# Side-chain swaps in a minibinder against haloacid dehalogenase

A methionine stands out from a helix near the end of the target, haloacid dehalogenase, and both contacting helices of a 92-residue minibinder gather around it. Nearby lie aromatic rings, acidic side chains and a short strand.

Target sequence: MIASRITKAILVDAVHVFVRKDGSIDGQLHALLKQYPHRKILLTGADDVQMERFGLLKMPYEVFTLKHHPEKSDPAYYRKMLDHFALTSHDVVYFEHDAQAVVSARSVGIRTFHYDQDAKDLLALKEFLDMHFECESA

Starting binder sequence: LERRLKAIIRRFIDITDLLTEQLQEGQADFAPALGVMDKNNLTFVRLLGAFKRSNDDGEKRKILDAMNDLLDEYDEARKKVVEAAREKKRRQ

In silico complex, binder last:
């Protein structure tokens, strides 16, 4: 049996992508994510103080953190995350702003879109997600 | 047009998956492999979006041709990254 061909979760970078430093949610990105039935999981490194500071205790999606131990720059972050949710790297698609985190996620096999926090190209992000989901249904 | 598009999307995903495997198996260096992925990922999804927004079959065919050219370049860049890593090991 081939590995799962159906994405089970969309992994979402938290601070600078889904939520701003002041805790406000990016409304257009949230609206885009609502179009997908998949489970959404926000990925952060935030410790308890940062969780409060960035408003991460009040998110519409589940939030995962290892409290900087290890950081997203360490591939072990993503291996532990996948193990925690009982997922494989082929069960998820991801988008992330930080270049080192993108490196880490890709190194463990996670299909990752490097999302530019300044350009905020939601059309490019949408096409990235759709192309993976469209191939599953074919 | 849609049959061609599905094949193009599958090939793009396959090239990316192969480069990912080669990276995980130590056949490619991380920085150059990931740079190739970033460049081609963004260009491909933008062409895909342009194809979907177009209402002109002639324009759609030109976009499919551009996507095919991109895939050829992407696969060649993948091969270069793998060969560069292989050559670097021989010099050590």

All structures here are computed, and each swap's effect is inferred from the modelled interface rather than measured. Swaps are always in the binder, and each design is built on and compared with the baseline, the best design so far. Residues numbered above 92 belong to the target.

## Ile9 to Phe and Arg10 to Gln

Should I worry about swapping Ile9 to Phe and Arg10 to Gln?

Yes, binding is predicted to worsen. On the binder's first helix, Phe9 keeps the target's Met131 and Cys135 and adds His132, but Gln10 lets go of Cys135. The binder's Phe12 and Ile13 also lose their packing, perhaps crowded by the ring.

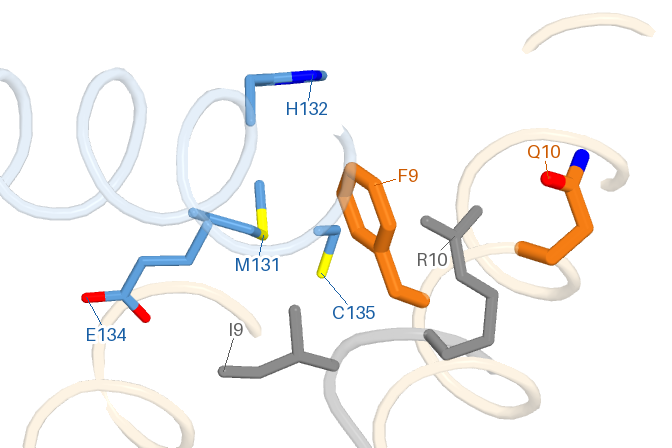
Ile9 to Phe and Arg10 to Gln near Met131, His132 and Cys135, with old side chains gray, new ones orange and target residues blue. These views use one predicted model apiece and draw its polar contacts as dashes; the description keeps to bonds found in a majority of the models.

## Ile9 to Met

Does Ile9 to Met push affinity up or down?

Up, in the prediction. Met9 still lies against the target's Met131 and Cys135, while the binder's Ile13 now reaches Met131 and Lys6 hydrogen-bonds to the backbone of Glu134. A flexible, unbranched side chain may let the helices settle together. This design becomes the baseline.

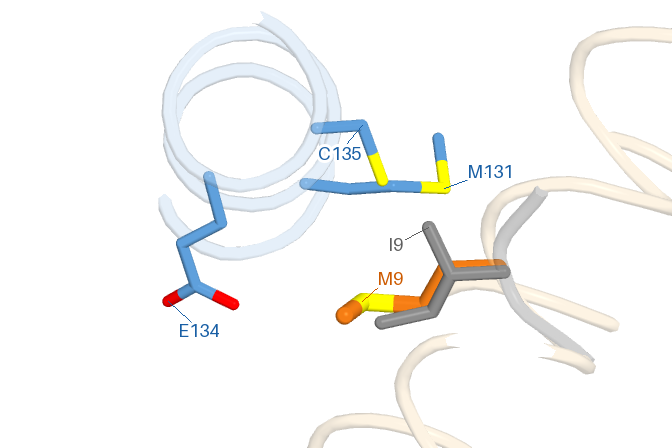
Ile9 to Met beside the target's Met131, Glu134 and Cys135.

## Arg46 to Pro and Leu48 to Lys

Is Arg46 to Pro with Leu48 to Lys a neutral change?

No, it is predicted to be highly detrimental. On the binder's second helix, Arg46 normally forms a salt bridge with Asp121, and Leu48 covers Glu127 and Met131. The variant cannot be placed reliably. Proline may disrupt the helix, though neither swap is tested alone.

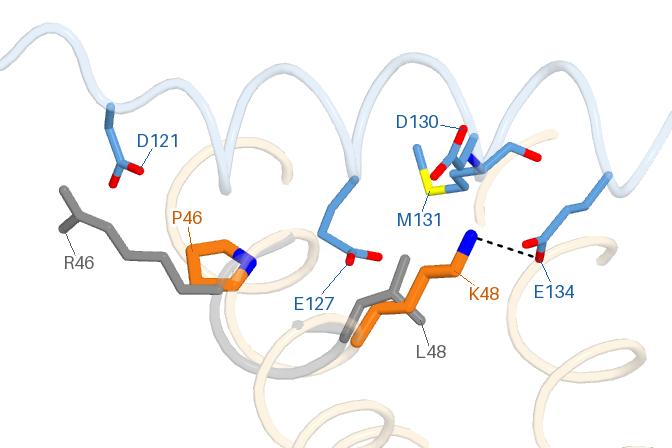
Arg46 to Pro and Leu48 to Lys with the target's Asp121, Glu127 and Met131.

## Asp17 to Glu and Leu48 to Tyr

What is the expected effect of Asp17 to Glu with Leu48 to Tyr?

Binding is expected to stay about the same. Glu17 loses the salt bridge to the target's Arg111, while Tyr48 keeps Met131 and trades Glu127 packing for a hydrogen bond to Glu134. The binder shifts, and gains may offset losses. Neither swap is kept.

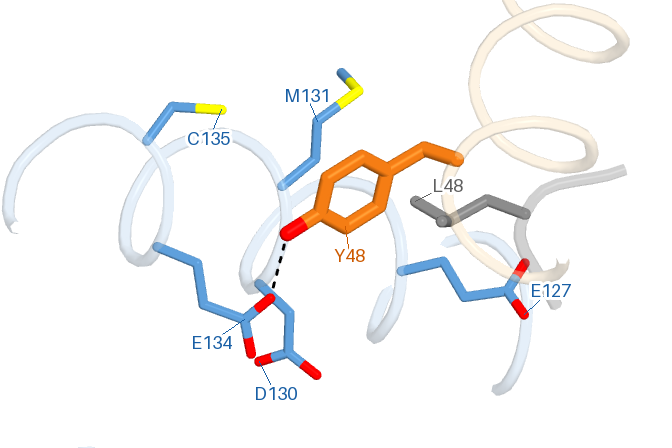
Leu48 to Tyr near the target's Glu127, Met131 and Glu134.

## Asp38 to His and Arg46 to Asn

Do Asp38 to His and Arg46 to Asn make a better, worse or equivalent binder?

A far worse one, by prediction. In the baseline, Asp38 pairs with the target's Arg106 and hydrogen-bonds to His114, while Arg46 pairs with Asp121. No dependable arrangement emerges for the variant, possibly because those charges position the second helix.

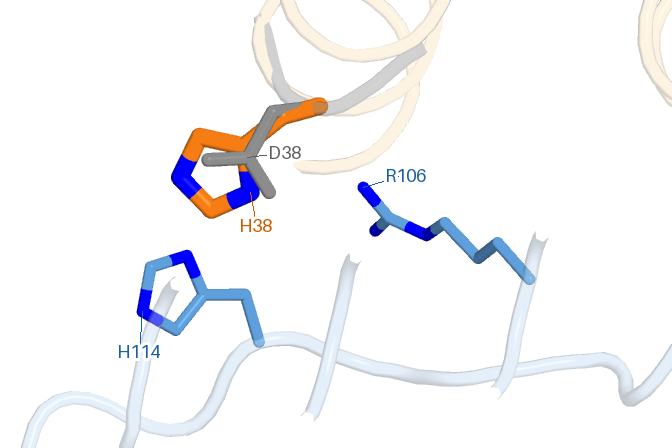
Asp38 to His, laid onto the baseline's pose, beside the target's Arg106 and His114.

## Asp38 to Gln and Arg46 to Asn

Would Asp38 to Gln with Arg46 to Asn hurt binding?

Yes, it is predicted to hurt badly. Amides can hydrogen-bond, but they cannot replace the salt bridges to the target's Arg106 and Asp121. The binder's placement is again uncertain, and the shared Arg46 swap prevents singling out position 38.

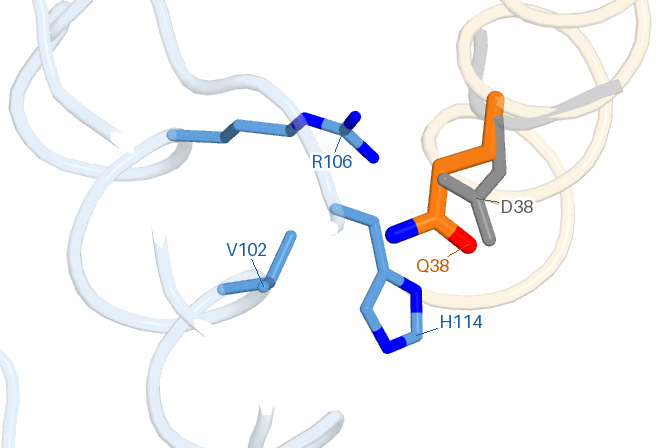
Asp38 to Gln, overlaid on the baseline's pose, with the target's Val102, Arg106 and His114.

## Thr20 to Tyr

Is Thr20 to Tyr cause for concern?

Yes, modelled binding weakens. Thr20, on the first helix, only grazes the target's Arg106 and Gly109. Tyrosine lies against Arg106, Ile110 and Arg111 and hydrogen-bonds to the backbone of Ile110 and Thr112. These added contacts do not explain the decline.

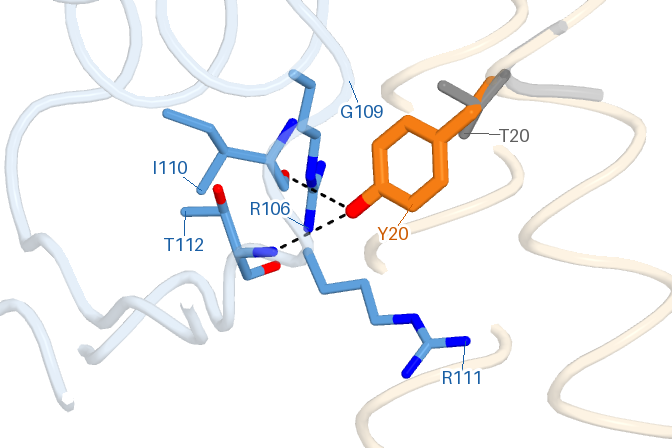
Thr20 to Tyr among the target's Arg106, Ile110, Arg111 and Thr112.

## Met9 to Gly

Which way does Met9 to Gly move affinity?

Sharply down, in the prediction. Methionine's packing against Met131 and Cys135 dwindles to a faint touch on Cys135, and the binder's Lys6 loses its bond to Glu134. Glycine probably leaves this nonpolar patch uncovered and may also loosen the helix.

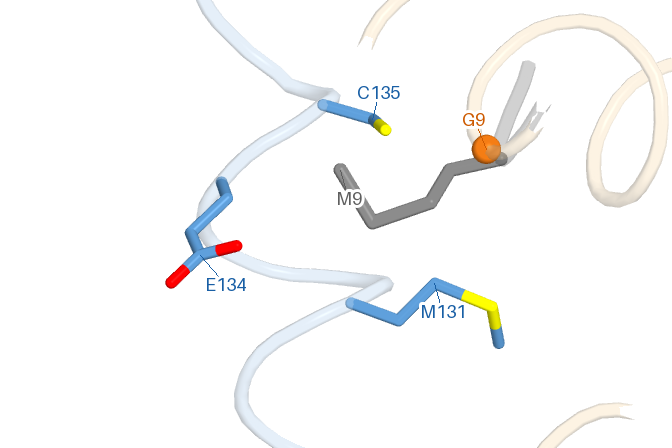
Met9 to Gly facing the target's Met131, Glu134 and Cys135.

## Phe30 to Val

Is Phe30 to Val neutral as far as binding goes?

Yes, it is predicted to be about neutral. This binder loop residue moves its contact from the target's Ser107 to Val103, which suggests that a large ring is dispensable here. The baseline keeps Phe30.

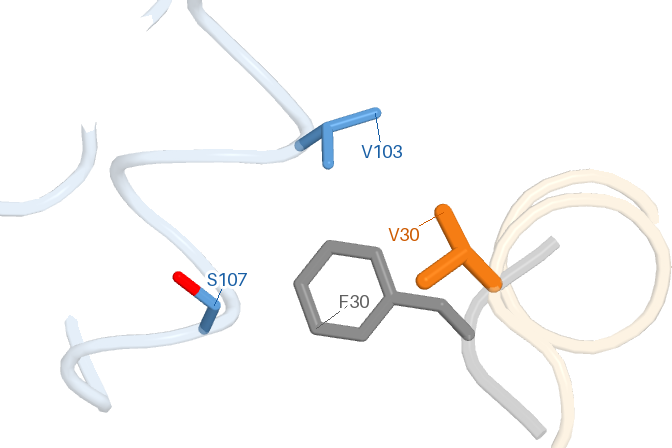
Phe30 to Val beside the target's Val103 and Ser107.

## Met9 to Phe and Arg10 to Leu

What should I expect from Met9 to Phe with Arg10 to Leu?

Binding is expected to diminish greatly. Phe9 adds the target's His132, but Leu10 gives up Cys135 and Ala138. The binder shifts, its Phe12 and Ile13 leave Met131, and the Lys6 hydrogen bond disappears. Phenylalanine may again be disturbing its neighbors, although both designs containing it also replace Arg10.

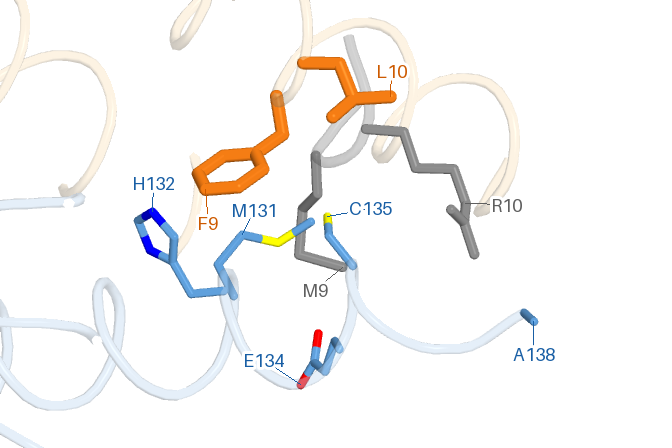
Met9 to Phe and Arg10 to Leu near the target's Met131, His132, Cys135 and Ala138.

## Asn41 to Gln and Leu48 to Val

How does Asn41 to Gln with Leu48 to Val rate: better, worse or equivalent?

Better, as modelled. On the second helix, Asn41 touches only the target's Phe128. The longer Gln41 also meets Phe113 and hydrogen-bonds to Arg106 and the backbone of Thr112. Val48 leaves Met131 and just brushes Glu127. Glutamine's reach to the strand is a plausible cause, but neither swap is isolated. Both enter the baseline.

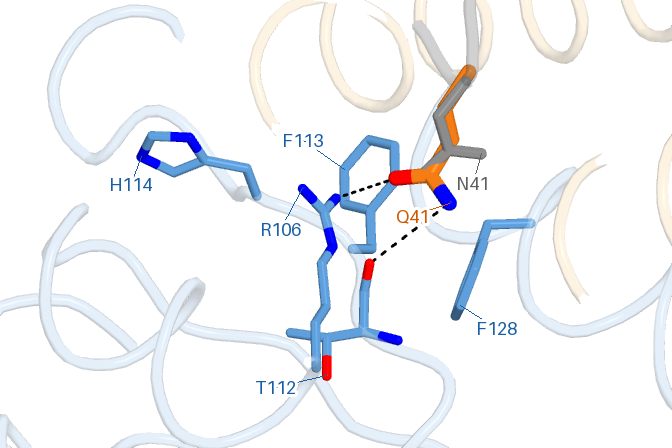
Asn41 to Gln with the target's Arg106, Thr112, Phe113 and Phe128.

## Leu34 to Tyr and Asp38 to Pro

Would Leu34 to Tyr with Asp38 to Pro harm the binder's grip?

Yes, it is predicted to. Tyr34 keeps the target's Val103 but loses Arg106. Pro38 forfeits the Arg106 salt bridge and the His114 contacts, and it may distort the second helix as well.

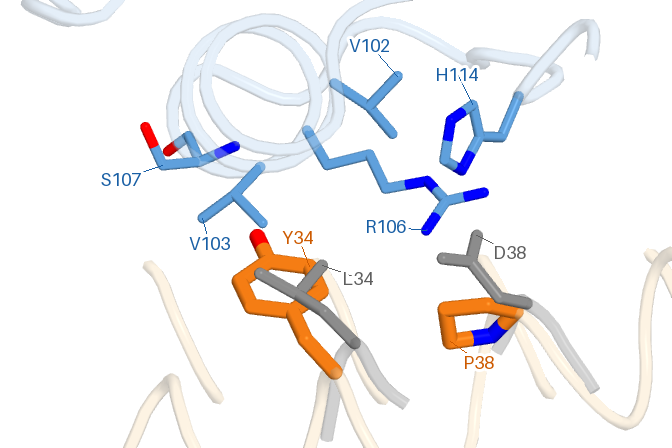
Leu34 to Tyr and Asp38 to Pro near the target's Val103, Arg106 and His114.

## Leu34 to Tyr and Asp65 to Asn

Should I worry about swapping Leu34 to Tyr and Asp65 to Asn?

No, binding is predicted to improve. Where leucine touches Val103 and Arg106, Tyr34 spreads over Ala99, Val102, Val103 and His114 and hydrogen-bonds to that histidine. A ring with a polar tip seems to suit this mixed surface when Asp38 is present. Position 65, on the third helix, has no lasting target contact before or after, though it could contribute indirectly. Both swaps join the baseline.

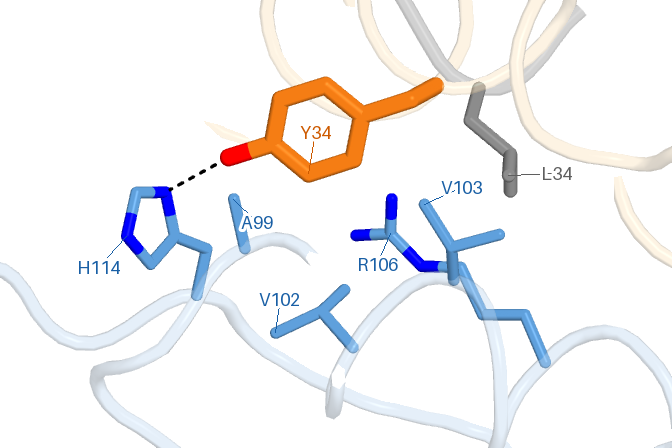
Leu34 to Tyr among the target's Ala99, Val102, Val103 and His114.

## Val45 to Tyr

Does Val45 to Tyr raise or lower affinity?

It lowers predicted affinity steeply. Val45, on the second helix, nestles against the target's Ala124, Glu127 and Phe128. Tyrosine adds Phe113 and Met131, but the binder's Gln41 loses Phe128. The space probably suits a small side chain, with the ring intruding on its neighbor.

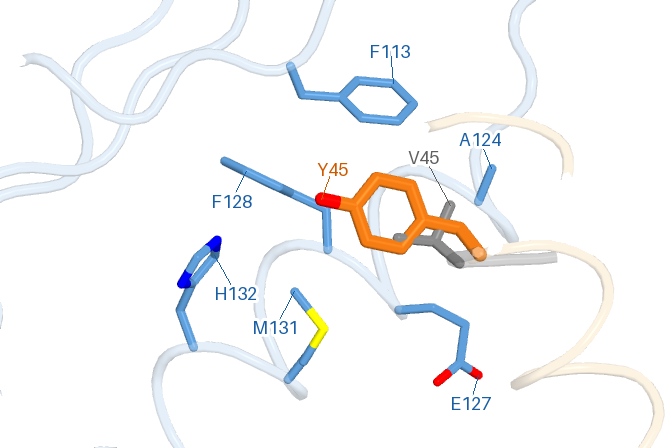
Val45 to Tyr with the target's Phe113, Ala124, Glu127, Phe128 and Met131.

## Met9 to Arg and Ala31 to Gly

Are Met9 to Arg and Ala31 to Gly neutral together?

No, computed binding is far worse. Arg9 stays on Met131 and forms salt bridges with Glu127 and Glu134, but loses Cys135. Gly31 drops a slight contact with Val103, and the binder's Lys6 loses its hydrogen bond. The new charge pairs may be poor substitutes for nonpolar packing, or glycine may weaken the second helix.

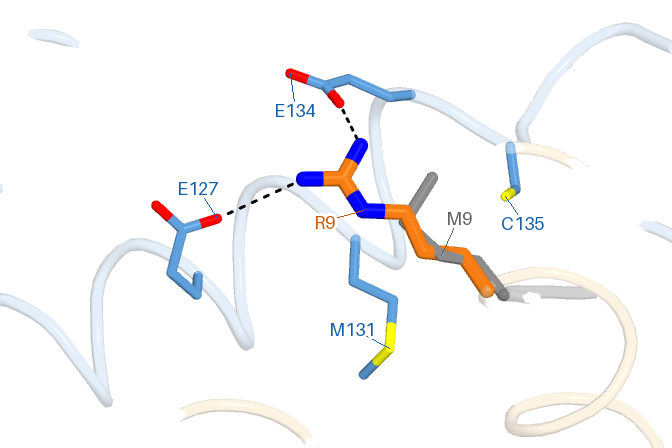
Met9 to Arg near the target's Glu127, Met131, Glu134 and Cys135.

## Met9 to His and Gln41 to Leu

In short, what are Met9 to His and Gln41 to Leu expected to do?

They are expected to weaken binding greatly. His9 keeps Met131 and Cys135, and Leu41 keeps Phe113 and Phe128, but leucine's side chain cannot hydrogen-bond to the Thr112 backbone. The binder's Lys6 and Asp38 also lose their bonds to Glu134 and His114, respectively. The remaining packing apparently cannot compensate.

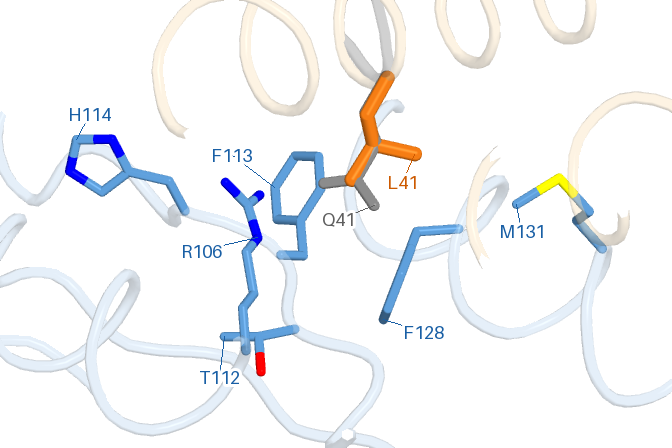
Gln41 to Leu beside the target's Thr112, Phe113, His114 and Phe128.

## Gln41 to Val and Val45 to Gln

With Gln41 to Val and Val45 to Gln, is the binder better, worse or equivalent?

Far worse, by prediction, and no trustworthy placement is found. Valine cannot supply Gln41's hydrogen bond to the target's Thr112, and glutamine brings a polar group to where Val45 meets Ala124 and Phe128. Either mismatch could be responsible.

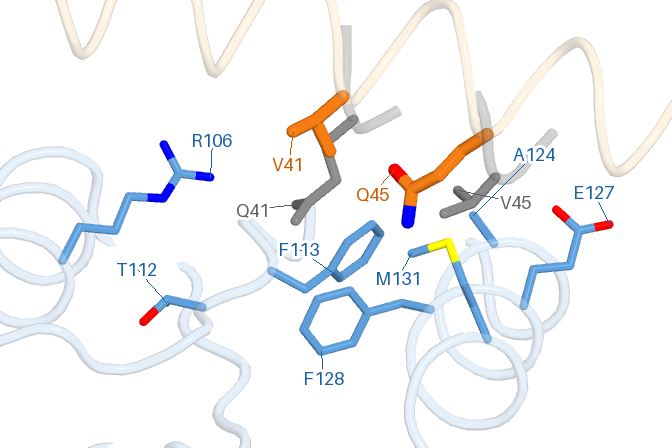
Gln41 to Val and Val45 to Gln with the target's Thr112, Phe113, Ala124 and Phe128.

## Val48 to Glu and Gly49 to Asn

Would Val48 to Glu with Gly49 to Asn hurt binding?

Yes, it is predicted to hurt. Both original residues only skim the target's Glu127. Asn49 gains a hydrogen bond to it, but Glu48 puts negative charge beside Glu127 and Glu134, and the binder's Asp38 loses its salt bridge. Repulsion plausibly outweighs the gain.

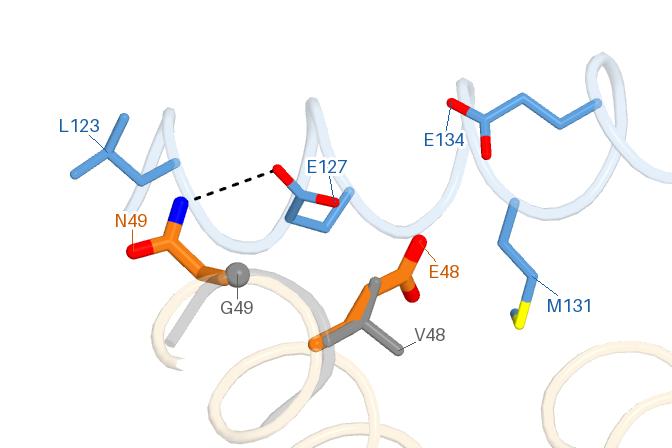
Val48 to Glu and Gly49 to Asn facing the target's Glu127, Met131 and Glu134.

## Gln24 to Arg

Is Gln24 to Arg cause for concern?

Yes, binding is predicted to worsen. Gln24, on the first helix, hydrogen-bonds to the backbone of the target's Ser107, whereas arginine merely rests against that residue. The binder's Phe30 also leaves Arg106, and Tyr34 trades Ala99 for Arg106. The amide may help hold this end of the interface in place.

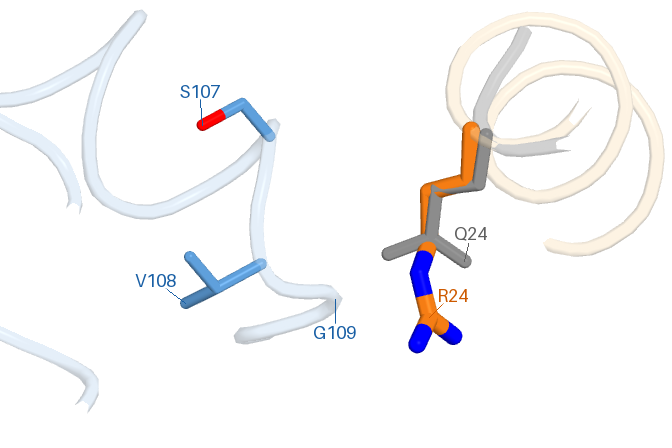
Gln24 to Arg beside the target's Ser107, Val108 and Gly109.

## What does this target want from a binder?

The best design carries Ile9 to Met, Leu34 to Tyr, Asn41 to Gln, Leu48 to Val and Asp65 to Asn. It is predicted to bind far better than the start, with a confidently modelled interface.

Its sequence: LERRLKAIMRRFIDITDLLTEQLQEGQADFAPAYGVMDKNQLTFVRLVGAFKRSNDDGEKRKILNAMNDLLDEYDEARKKVVEAAREKKRRQ

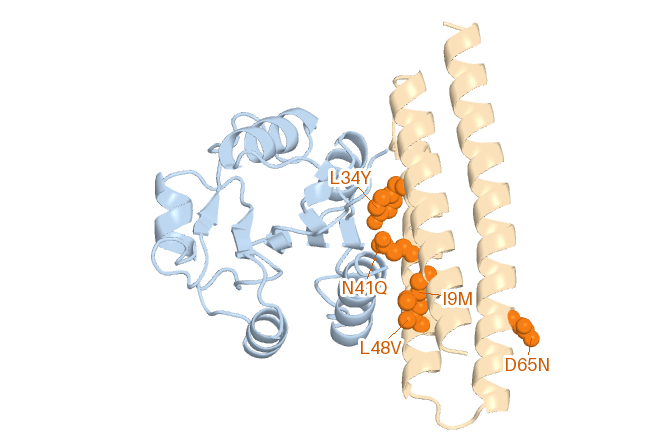
The whole final complex, with the target pale blue, the binder pale orange and side chains that differ from the start as orange spheres.

The predictions favor flexible, nonpolar cover for the target's Met131 and Cys135, supplied by the binder's Met9 with Phe12, Ile13 and Phe44 nearby. Along the second helix, they favor a compact Val45 against Ala124 and Phe128. They also favor side chains that both pack and hydrogen-bond, Tyr34 at His114 and Gln41 at Thr112 and Phe113, though each arrives with a companion swap.

Around this core, the preferred design keeps Gln24 on the Ser107 backbone and matches the target's charges: Asp17 with Arg111, Asp38 with Arg106, Arg46 with Asp121, and Lys52 with Glu127 and Glu134. Binder position 30 tolerates valine, and position 48 appears to accept several uncharged residues.

The predictions disfavor glycine at 9, tyrosine at 20 or 45, and arginine at 24. Combined swaps also argue against rings or charge at 9, charge at 48, proline in the second helix, and removing the charges at 38 and 46. Extra contacts alone do not ensure better predicted binding.